The target is Darcynin 1, a bacterial protein: MSDRPRLIAVVTLQVHPAWLALTRAERSARVAALAPVLARYPDVRVRWCDADALGRGYTDFALCEFDDLLRYHSLWEELRDTPLFTTPYMELRDALLGIEDGYRHHESQRREA

The starting nanobody, numbered sequentially along its chain: EVQLVESGGGLVQAGGSLRLSCAASGFTIDDSQVYWYRQAPGKEREWVAAILFGGITAYADSVKGRFTISRDNSKNTVYLQMNSLKPEDTAVYYCNVGDLDGRFNTRSYWGQGTQVTVSS

Predicted structure:
């Protein structure tokens, strides 16, 4: 079990009409180009979720799980530099950051004090 | 109980083929991003192939056209088909799915991998 608490980020995203105008093959190629960036950060798990009509003010989100904030930050700095975001086909809207089970971590520290 | 186990390595002549397996247990590999890496003696671990969200595949330039990654959800397994093998493909091969439910920190946890040796 890790001594550091697990961190969760929900990064909300807006796809642009330019993305929707791409063919399936063109979209696949742009996603495939993210692989070397993602592979440099195996310690930051990223799950991509469609929100579409379910979302309010965003079309997608990335659920990120990690225990090193700087690794998470570096991943997203590199992702933002890819053509997916610089063209742009997508826009980063917001990031909700939290500590998994943070209340239990707080309670254990009170007993030690 | 959460594990990824690599298998299928061996000794093969240049020009030959091998199929590596990455079998998951304790979680469903469906929808997971799965990465293959390799590490040759004295070199840093390098990325080789990935299957990403939406089932999109990607390959490092050094293996493109020769290696194929695929997923079989019924067997909870990801495969790496390696064709036209070269001596420079000699390495220990690893699969990785990132942080597995927070119980195994992938930065500090890599399995034993599976050895691939390509003789000239």
């Amino acid at each position: 079990m890790s001594d550091r608490p697990r961190l969760i980020a929900v990064v909300t995203l807006q796809v642009h009409p330019a993305w929707l105008a791409l063919t399936r093959a063109e979209r696949s190629a742009r996603v495939a180009a993210l692989a070397p960036v993602l592979a440099r950060y195996p310690d930051v798990r990223v799950r991509w979720c469609d929100a579409d009509a379910l979302g309010r003010g965003y079309t997608d989100f990335a659920l990120c799980e990690f225990d090193d904030l700087l690794r998470y930050h570096s991943l997203w700095e590199e992702l933002r530099d890819t053509p997916l975001f610089t063209t742009p086909y997508m826009e980063l809207r917001d990031a909700l950051l939290g500590i998994e089970d943070g209340y239990r971590h707080h309670e254990s520290q009170r007993r030690e004090a | 109980e959460v594990q990824l186990v690599e298998s299928g390595g061996g000794l093969v002549q240049a020009g030959g083929s091998l199929r590596l397996s990455c079998a998951a247990s304790g979680f469903t590999i469906d929808d997971s991003q799965v990465y293959w890496y390799r590490q040759a003696p004295g070199k840093e671990r390098e990325w080789v192939a990935a299957i990403l969200f939406g089932g999109i595949t990607a390959y490092a330039d050094s293996v493109k056209g020769r290696f194929t990654i695929s997923r079989d959800n019924s067997k909870n397994t990801v495969y790496l088909q390696m064709n036209s093998l070269k001596p420079e493909d000699t390495a220990v091969y690893y699969c990785n799915v990132g942080d597995l439910d927070g119980r195994f920190n992938t930065r500090s946890y890599w399995g034993q991998g599976t050895q691939v040796t390509v003789s000239s």

Nothing here is measured in a lab: the structures are computed, and each outcome is a model's judgement of the predicted interface.

The first step puts arginine in place of Asp99 and tyrosine in place of Thr106, both in the binder's CDR3 loop. Predicted affinity is much lower. Asp99 originally grazes the target's Arg6, Pro42, Arg45 and Glu65, and Thr106 brushes its Asp43, but the variant cannot be placed with confidence. A positive charge near two target arginines may be repelled, though the bulky tyrosine could also be responsible. The starting design remains the incumbent, the one that the next step builds on.

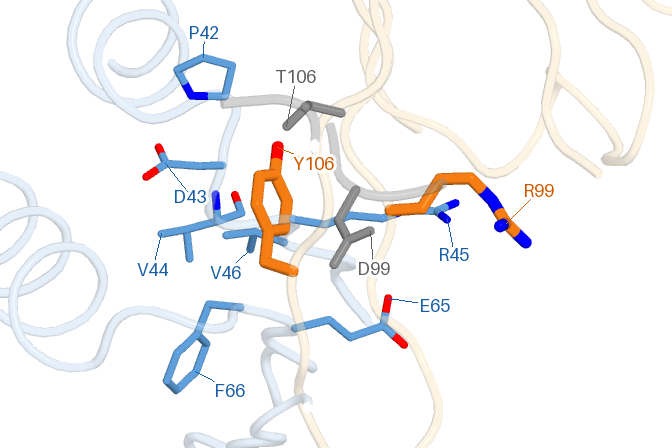
Arginine in place of Asp99 and tyrosine in place of Thr106, with old side chains gray, new ones orange, and target residues including Asp43, Arg45 and Glu65 blue. The close-ups each come from a single predicted structure, whose polar contacts are dashed; the text goes by what most predictions agree on, which may be fewer bonds.

Next come valine in place of Ile56, in CDR2, and leucine in place of Arg107, in CDR3. The modelled interaction gets stronger. Valine covers the same target residues as isoleucine: Ser28, Val31 and Ala32. Leucine finds no lasting partner, but it removes a positive charge from beside the target's Arg4, plausibly relieving repulsion. The binder also shifts, bringing its Leu52 against target Ala32 and its Phe53 against target Leu34. Both replacements enter the incumbent.

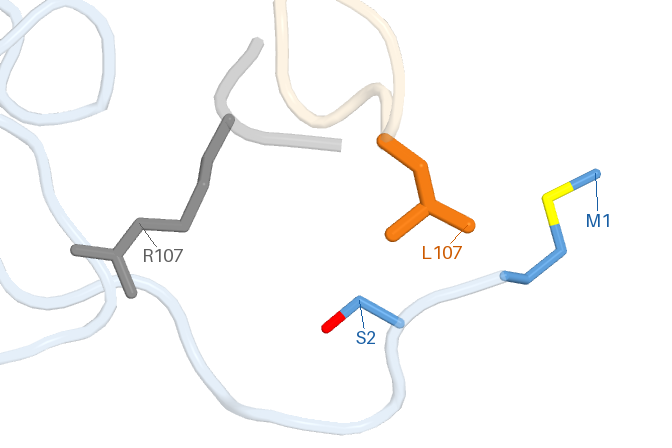
Leucine in place of Arg107, with target Met1 and Ser2.

With phenylalanine in place of Asp101 and proline in place of Gly102, the design underperforms badly in silico. These CDR3 positions lie at a charged edge of the site, Asp101 skimming target Arg47 and Glu65, and Gly102 target Glu65 and Glu100. Afterwards, no reliable pose emerges. An oily ring may suit that neighbourhood poorly, and proline may forbid a bend that glycine allows. Neither is kept.

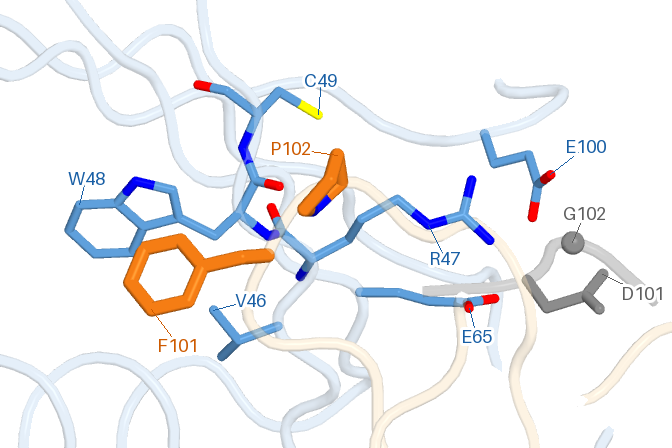
Phenylalanine in place of Asp101 and proline in place of Gly102, near target Arg47, Glu65 and Glu100.

The next step tries arginine in place of Tyr35, in CDR1, and valine in place of Phe53, in CDR2. By the model, this variant is far less likely to bind. In the incumbent, Tyr35 rests on target Leu38 and Ala39, while Phe53 meets target Val31, Leu34 and Trp48. With both rings gone, the model cannot settle on a complex. A charge and a short branch probably cover this nonpolar surface poorly, and the incumbent stands.

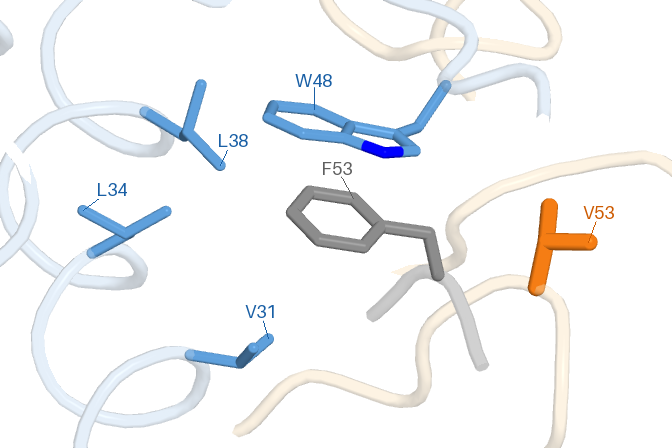
Valine in place of Phe53, beside target Val31, Leu34, Leu38 and Trp48.

Tryptophan in place of Phe53, together with proline in place of Leu100, is predicted to be harmless, with no real gain. The larger ring keeps target Val31, Leu34 and Trp48 and also reaches Leu38. In CDR3, proline retains only the faint touch on target Arg45, where leucine also brushes Arg47 and Glu65, and the binder's Leu52 loses target Ala32. There seems to be room for a bigger aromatic at 53, although gains and losses may cancel. The incumbent is unchanged.

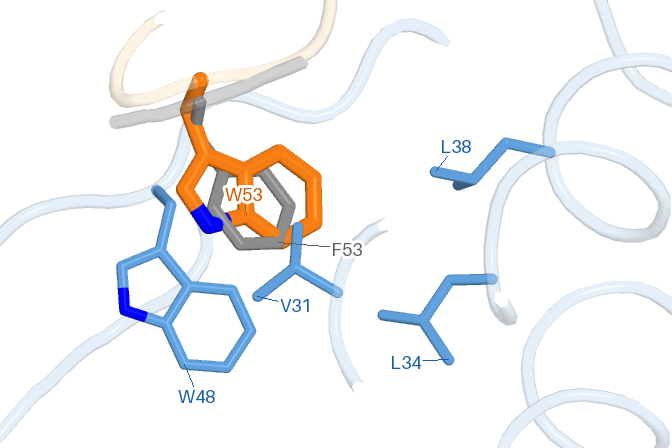
Tryptophan in place of Phe53, beside target Val31, Leu34, Leu38 and Trp48.

Glycine goes in place of Tyr35 and serine in place of Asp99, and the modelled interaction gets much weaker. Glycine leaves no side chain to lie on target Leu38 and Ala39, and serine removes a negative charge loosely touching target Arg45, Val46 and Arg47. Either loss could explain why the variant has no dependable pose. Both replacements are dropped.

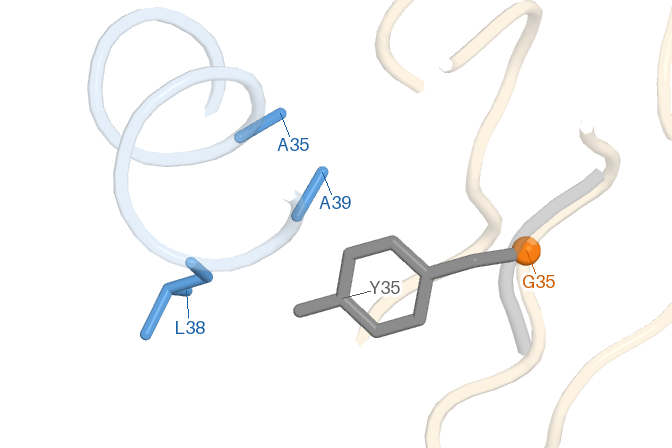
Glycine in place of Tyr35, with target Ala35, Leu38 and Ala39.

Asparagine in place of Phe53 arrives with proline in place of Leu107. Predicted affinity falls sharply, so the incumbent stays. The model offers no convincing arrangement, but a small polar amide is a likely mismatch for target Val31, Leu34 and Trp48, which the phenyl ring covers. Leu107 has no regular contact to lose at this stage, so any harm from proline might come through the shape of CDR3.

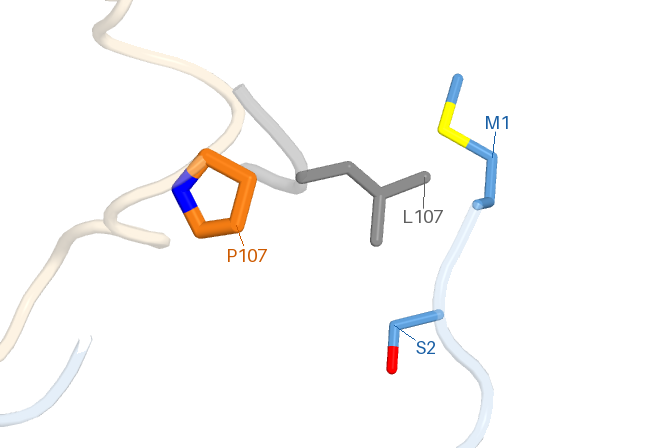
Proline in place of Leu107, with target Met1 and Ser2.

The following step places phenylalanine in place of Thr57, in CDR2, and methionine in place of Leu107. The pair is predicted to be very harmful and is set aside. Thr57 only grazes target Ala32 and Leu107 holds nothing steadily, yet the variant's placement becomes uncertain. The contacts do not explain this result.

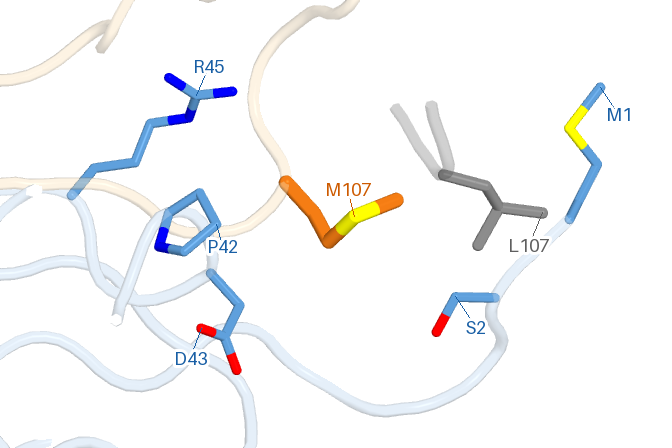
Methionine in place of Leu107, with target Met1, Ser2, Pro42, Asp43 and Arg45.

With leucine in place of Val34, in CDR1, and leucine in place of Phe104, in CDR3, the design outperforms the incumbent in silico. Position 34 has no persistent target contact before or after. At 104, a glancing touch on target Arg6 becomes a hydrogen bond from the binder's backbone. Elsewhere, the binder's Asp30 gains a salt bridge to target Arg47, and its Gln33 lies against target Arg45 and forms a backbone hydrogen bond with it, while its Leu52 lets go of target Ala32.

These gains involve backbone atoms and unchanged residues, which suggests that the leucines act indirectly, by altering how the loops sit against the target's arginines. Neither can be credited alone, and both are carried forward.

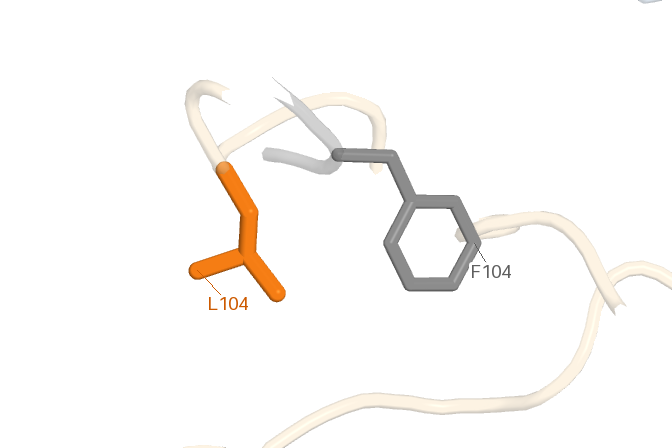
Leucine in place of Phe104, with no target residue near enough to be drawn.

Phenylalanine then returns in place of Leu104, alongside glycine in place of Thr106. Predicted affinity is far lower. The pose moves, and both positions lose target Arg6: the backbone hydrogen bond at 104 and a light touch at 106. The binder's Asp30 also parts from target Arg47, and its Gln33 from target Arg45. This fits a role for Leu104 in supporting that polar network, but glycine could equally have loosened the loop. The incumbent keeps Leu104 and Thr106.

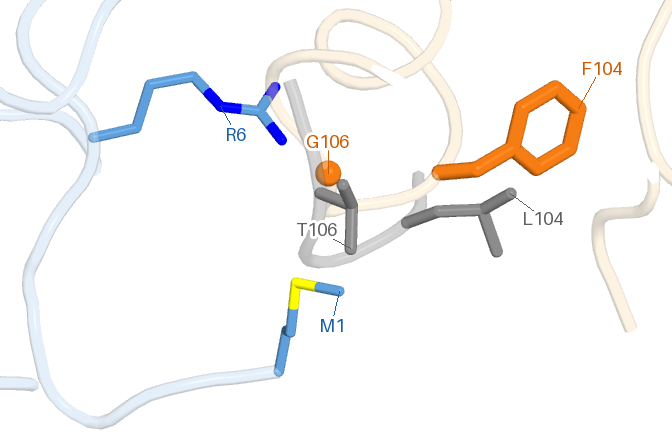
Phenylalanine in place of Leu104 and glycine in place of Thr106, with target Met1 and Arg6.

In CDR2, methionine in place of Phe53 and aspartate in place of Val56 make binding much less likely, by the model. The incumbent's Phe53 now sits on target Val31 and Trp48, and its Val56 on target Ser28, Val31 and Ala32. The variant yields no trustworthy pose and is discarded. Pressing a carboxylate against a mostly nonpolar helix means stripping away its water, a probable cost here, and flexible methionine may be a poor substitute for a flat ring.

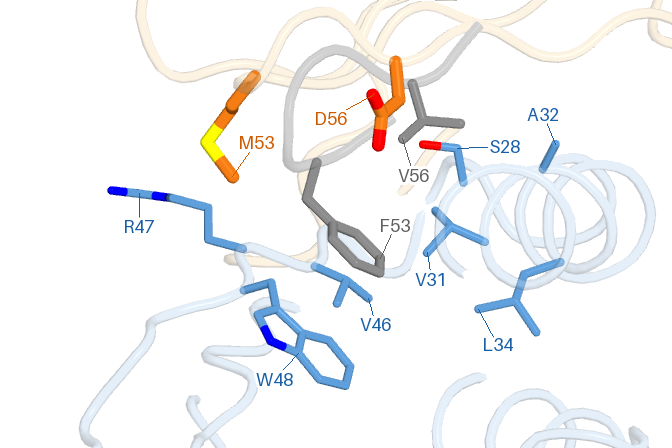
Methionine in place of Phe53 and aspartate in place of Val56, near target Ser28, Val31, Ala32 and Trp48.

Leucine in place of Phe53 is paired with tyrosine in place of Gly98, in CDR3. This design underperforms by a wide margin in silico and goes no further. The model cannot position it reliably. Leucine is hydrophobic but may not reproduce the ring's fit against target Val31 and Trp48. Gly98 already brushes target Arg45 with no side chain at all, so there may be little room for tyrosine.

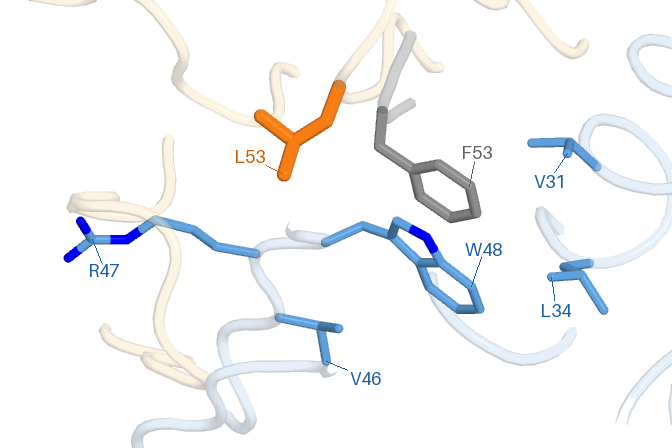
Leucine in place of Phe53, with target Val31, Leu34, Val46, Arg47 and Trp48.

Next are tyrosine in place of Thr57 and isoleucine in place of Leu107. The modelled interaction weakens greatly. Position 57 grazes target Ala32 either way. Leu107, however, has acquired partners in the current incumbent, nestling against target Arg6, Glu65, Phe66 and Asp67, whereas isoleucine merely skims target Arg45. The links from binder Asp30 and Gln33 to target Arg47 and Arg45 vanish too. Isoleucine branches closer to the backbone, which may spoil the fit, although an indirect effect of tyrosine remains possible. Neither is adopted.

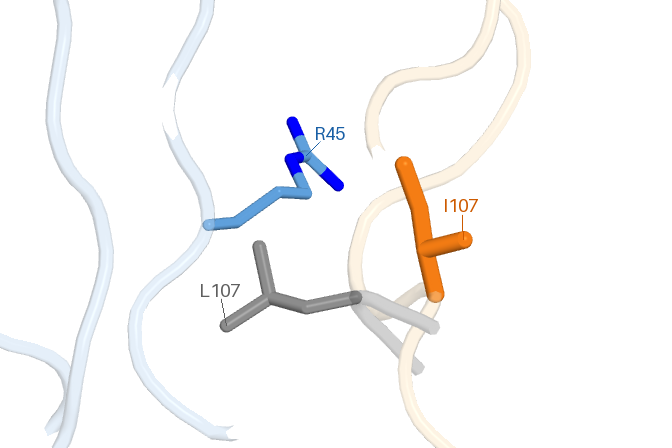
Isoleucine in place of Leu107, with target Arg45.

Valine in place of Thr57 and phenylalanine in place of Leu100 lower the predicted affinity, and the incumbent holds. Valine touches target Ala32 as lightly as threonine does, while position 100 trades a marginal contact with target Arg47 for one with Arg6. Such small differences leave the decline unexplained.

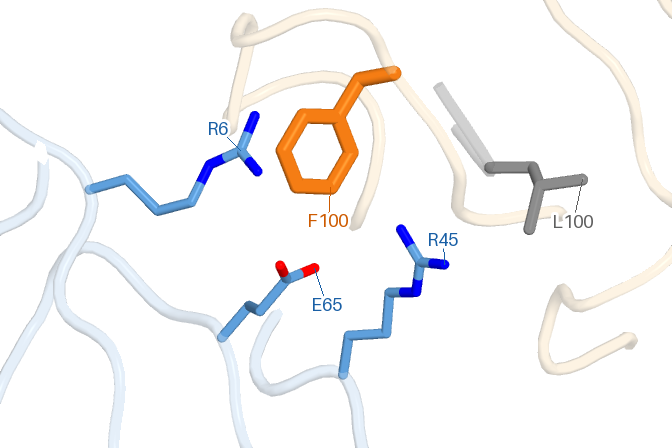
Phenylalanine in place of Leu100, with target Arg6, Arg45 and Glu65.

Histidine in place of Tyr35, combined with tyrosine in place of Gly98, is predicted to be strongly harmful. No clear complex emerges, and both are rejected. Histidine keeps a ring, but a smaller, more polar one that may cover target Leu38 and Ala39 less well. Tyrosine at 98, next to target Arg45, has now appeared in two large setbacks, which is consistent with crowding without proving it.

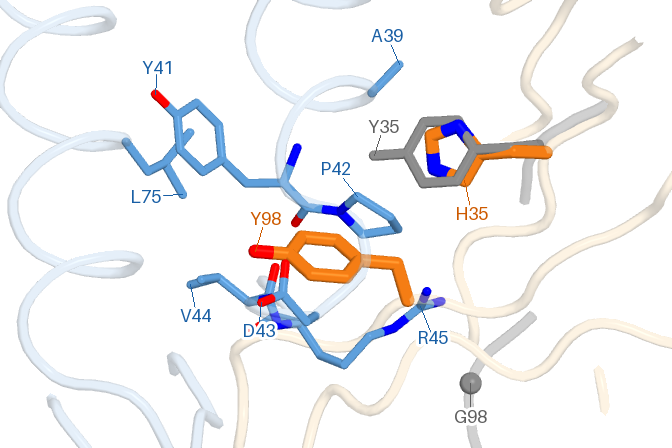
Histidine in place of Tyr35 and tyrosine in place of Gly98, near target Ala39, Pro42 and Arg45.

Another step combines threonine in place of Ser32, in CDR1, with leucine in place of Phe53. Predicted affinity drops steeply, leaving the incumbent as it is. Ser32 lightly touches target Val46 and Arg47, and Phe53 leans on the neighbouring Trp48 as well as Val31. The variant's pose is unresolved. Losing the aromatic ring is again a reasonable suspect, though threonine's extra methyl could also crowd the target strand.

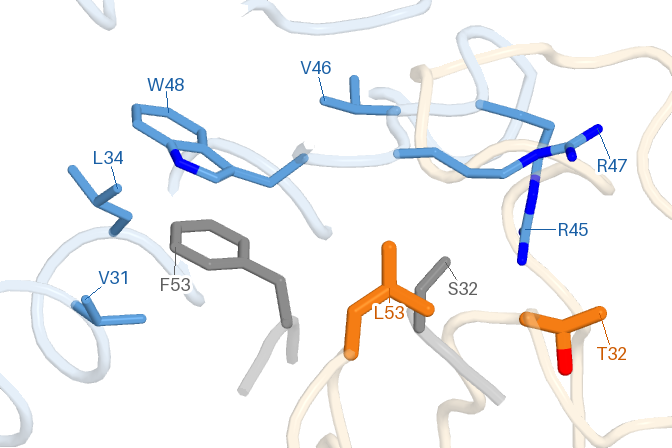
Threonine in place of Ser32 and leucine in place of Phe53, near target Val31, Val46, Arg47 and Trp48.

With phenylalanine in place of Asn105 and glycine in place of Leu107, the model finds binding far less likely. Asn105 has only a passing contact with target Arg6, whereas glycine deletes the whole side chain that lies against target Arg6, Glu65, Phe66 and Asp67. That deletion is the simpler explanation, though there is no credible pose to check it against. The pair is not retained.

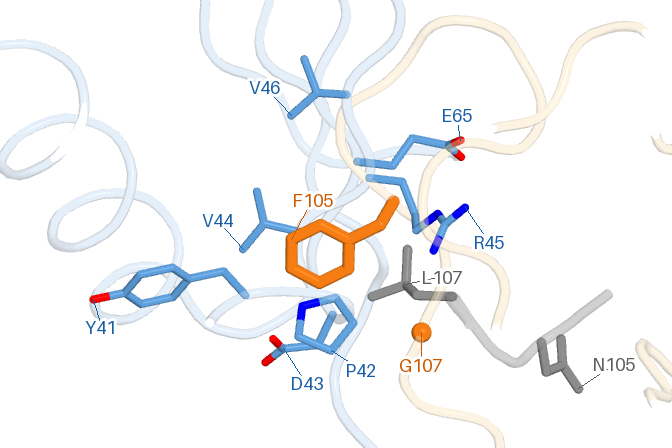
Phenylalanine in place of Asn105 and glycine in place of Leu107, near target Pro42, Asp43, Arg45 and Glu65.

Leucine goes in place of Gln33 and threonine in place of Val56. The variant heavily underperforms the incumbent in silico and is passed over. Gln33 lies along target Arg45 and Val46 and hydrogen-bonds to both, and leucine's side chain cannot supply the bond to the Val46 backbone. Threonine resembles valine in shape but brings a hydroxyl to target Ser28, Val31 and Ala32. The model loses track of the pose, perhaps because polarity is removed where it is used and added where it is not.

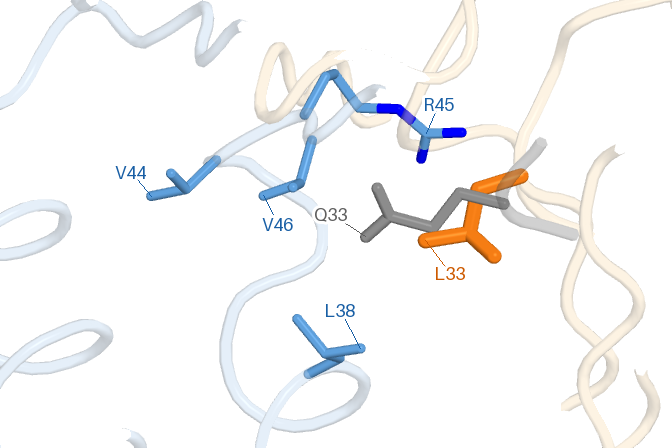
Leucine in place of Gln33, with target Leu38, Val44, Arg45 and Val46.

Lysine in place of Ser32 and leucine in place of Ala58, in CDR2, make the modelled interaction much weaker. Both original residues are small, with Ser32 skimming target Val46 and Arg47 and Ala58 tucked against target Ala32. The variant has no well-defined placement. Lysine may be repelled by Arg47, and leucine may push the binder off the helix. Neither joins the incumbent.

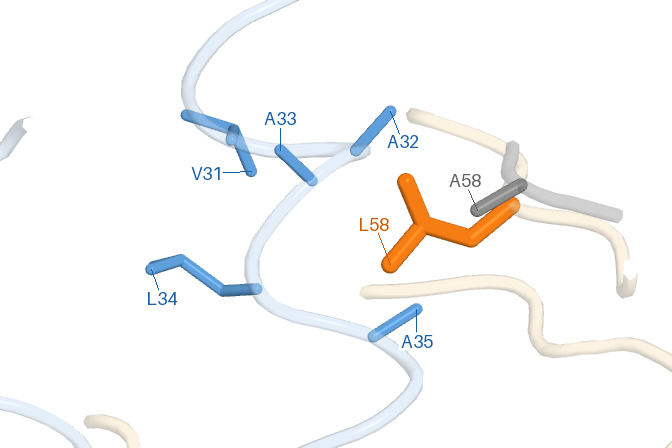
Leucine in place of Ala58, beside target residues Val31 through Ala35.

The best design overall carries leucine in place of Val34, valine in place of Ile56, leucine in place of Phe104 and leucine in place of Arg107. Its predicted affinity is far higher than the starting nanobody's, and its interface is modelled with confidence.

Its sequence is: EVQLVESGGGLVQAGGSLRLSCAASGFTIDDSQLYWYRQAPGKEREWVAAILFGGVTAYADSVKGRFTISRDNSKNTVYLQMNSLKPEDTAVYYCNVGDLDGRLNTLSYWGQGTQVTVSS

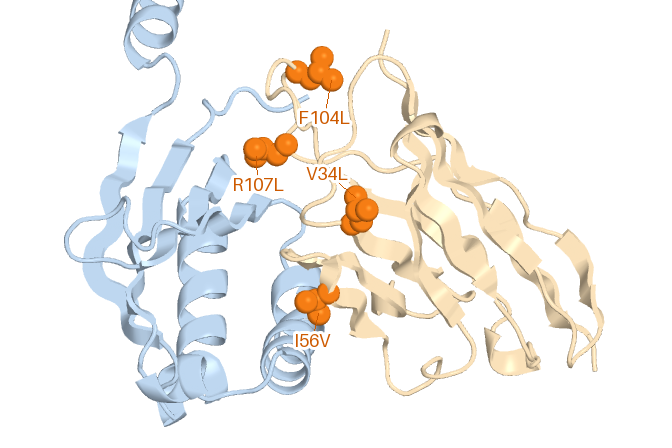
The whole final complex, with the target pale blue, the binder pale orange, and side chains that differ from the start as orange spheres.

For Darcynin 1, the predictions favor a binder that matches two kinds of surface. The first is the largely nonpolar helical stretch from target Ser28 to Ala39, together with Trp48. The binder covers it with aromatics at Tyr35, Tyr37, Trp47 and Phe53, and aliphatic side chains at Leu52, Val56 and Ala58. Tyr37 adds a hydrogen bond to the backbone of target Ala39, and the binder's Trp110 rests on nearby target Pro42. Position 53 appears to want a large ring, since only the tryptophan variant keeps pace with phenylalanine.

The second is the charged strand and loop surface around target Arg6, Arg45 and Arg47. Here the predictions favor an acidic Asp30 on the binder for Arg47, hydrogen bonds from Gln33 to Arg45 and Val46 and from Asn96 to Arg45, and a CDR3 that offers the backbone of Leu104 to Arg6 while fitting Leu107 against Arg6 and Glu65 through Asp67.

Every replacement is tested with a partner, so the cautions are inferences. The predictions argue against positive charge near the target's arginines at binder positions 32, 99 and 107, polar side chains at 56, added bulk at 58 and 98, and giving up Tyr35, the amide of Gln33, the ring at 53 or Leu107. They also favor care with residues that hardly meet the target, since changing those can come with contacts gained or lost well beyond the replaced side chain.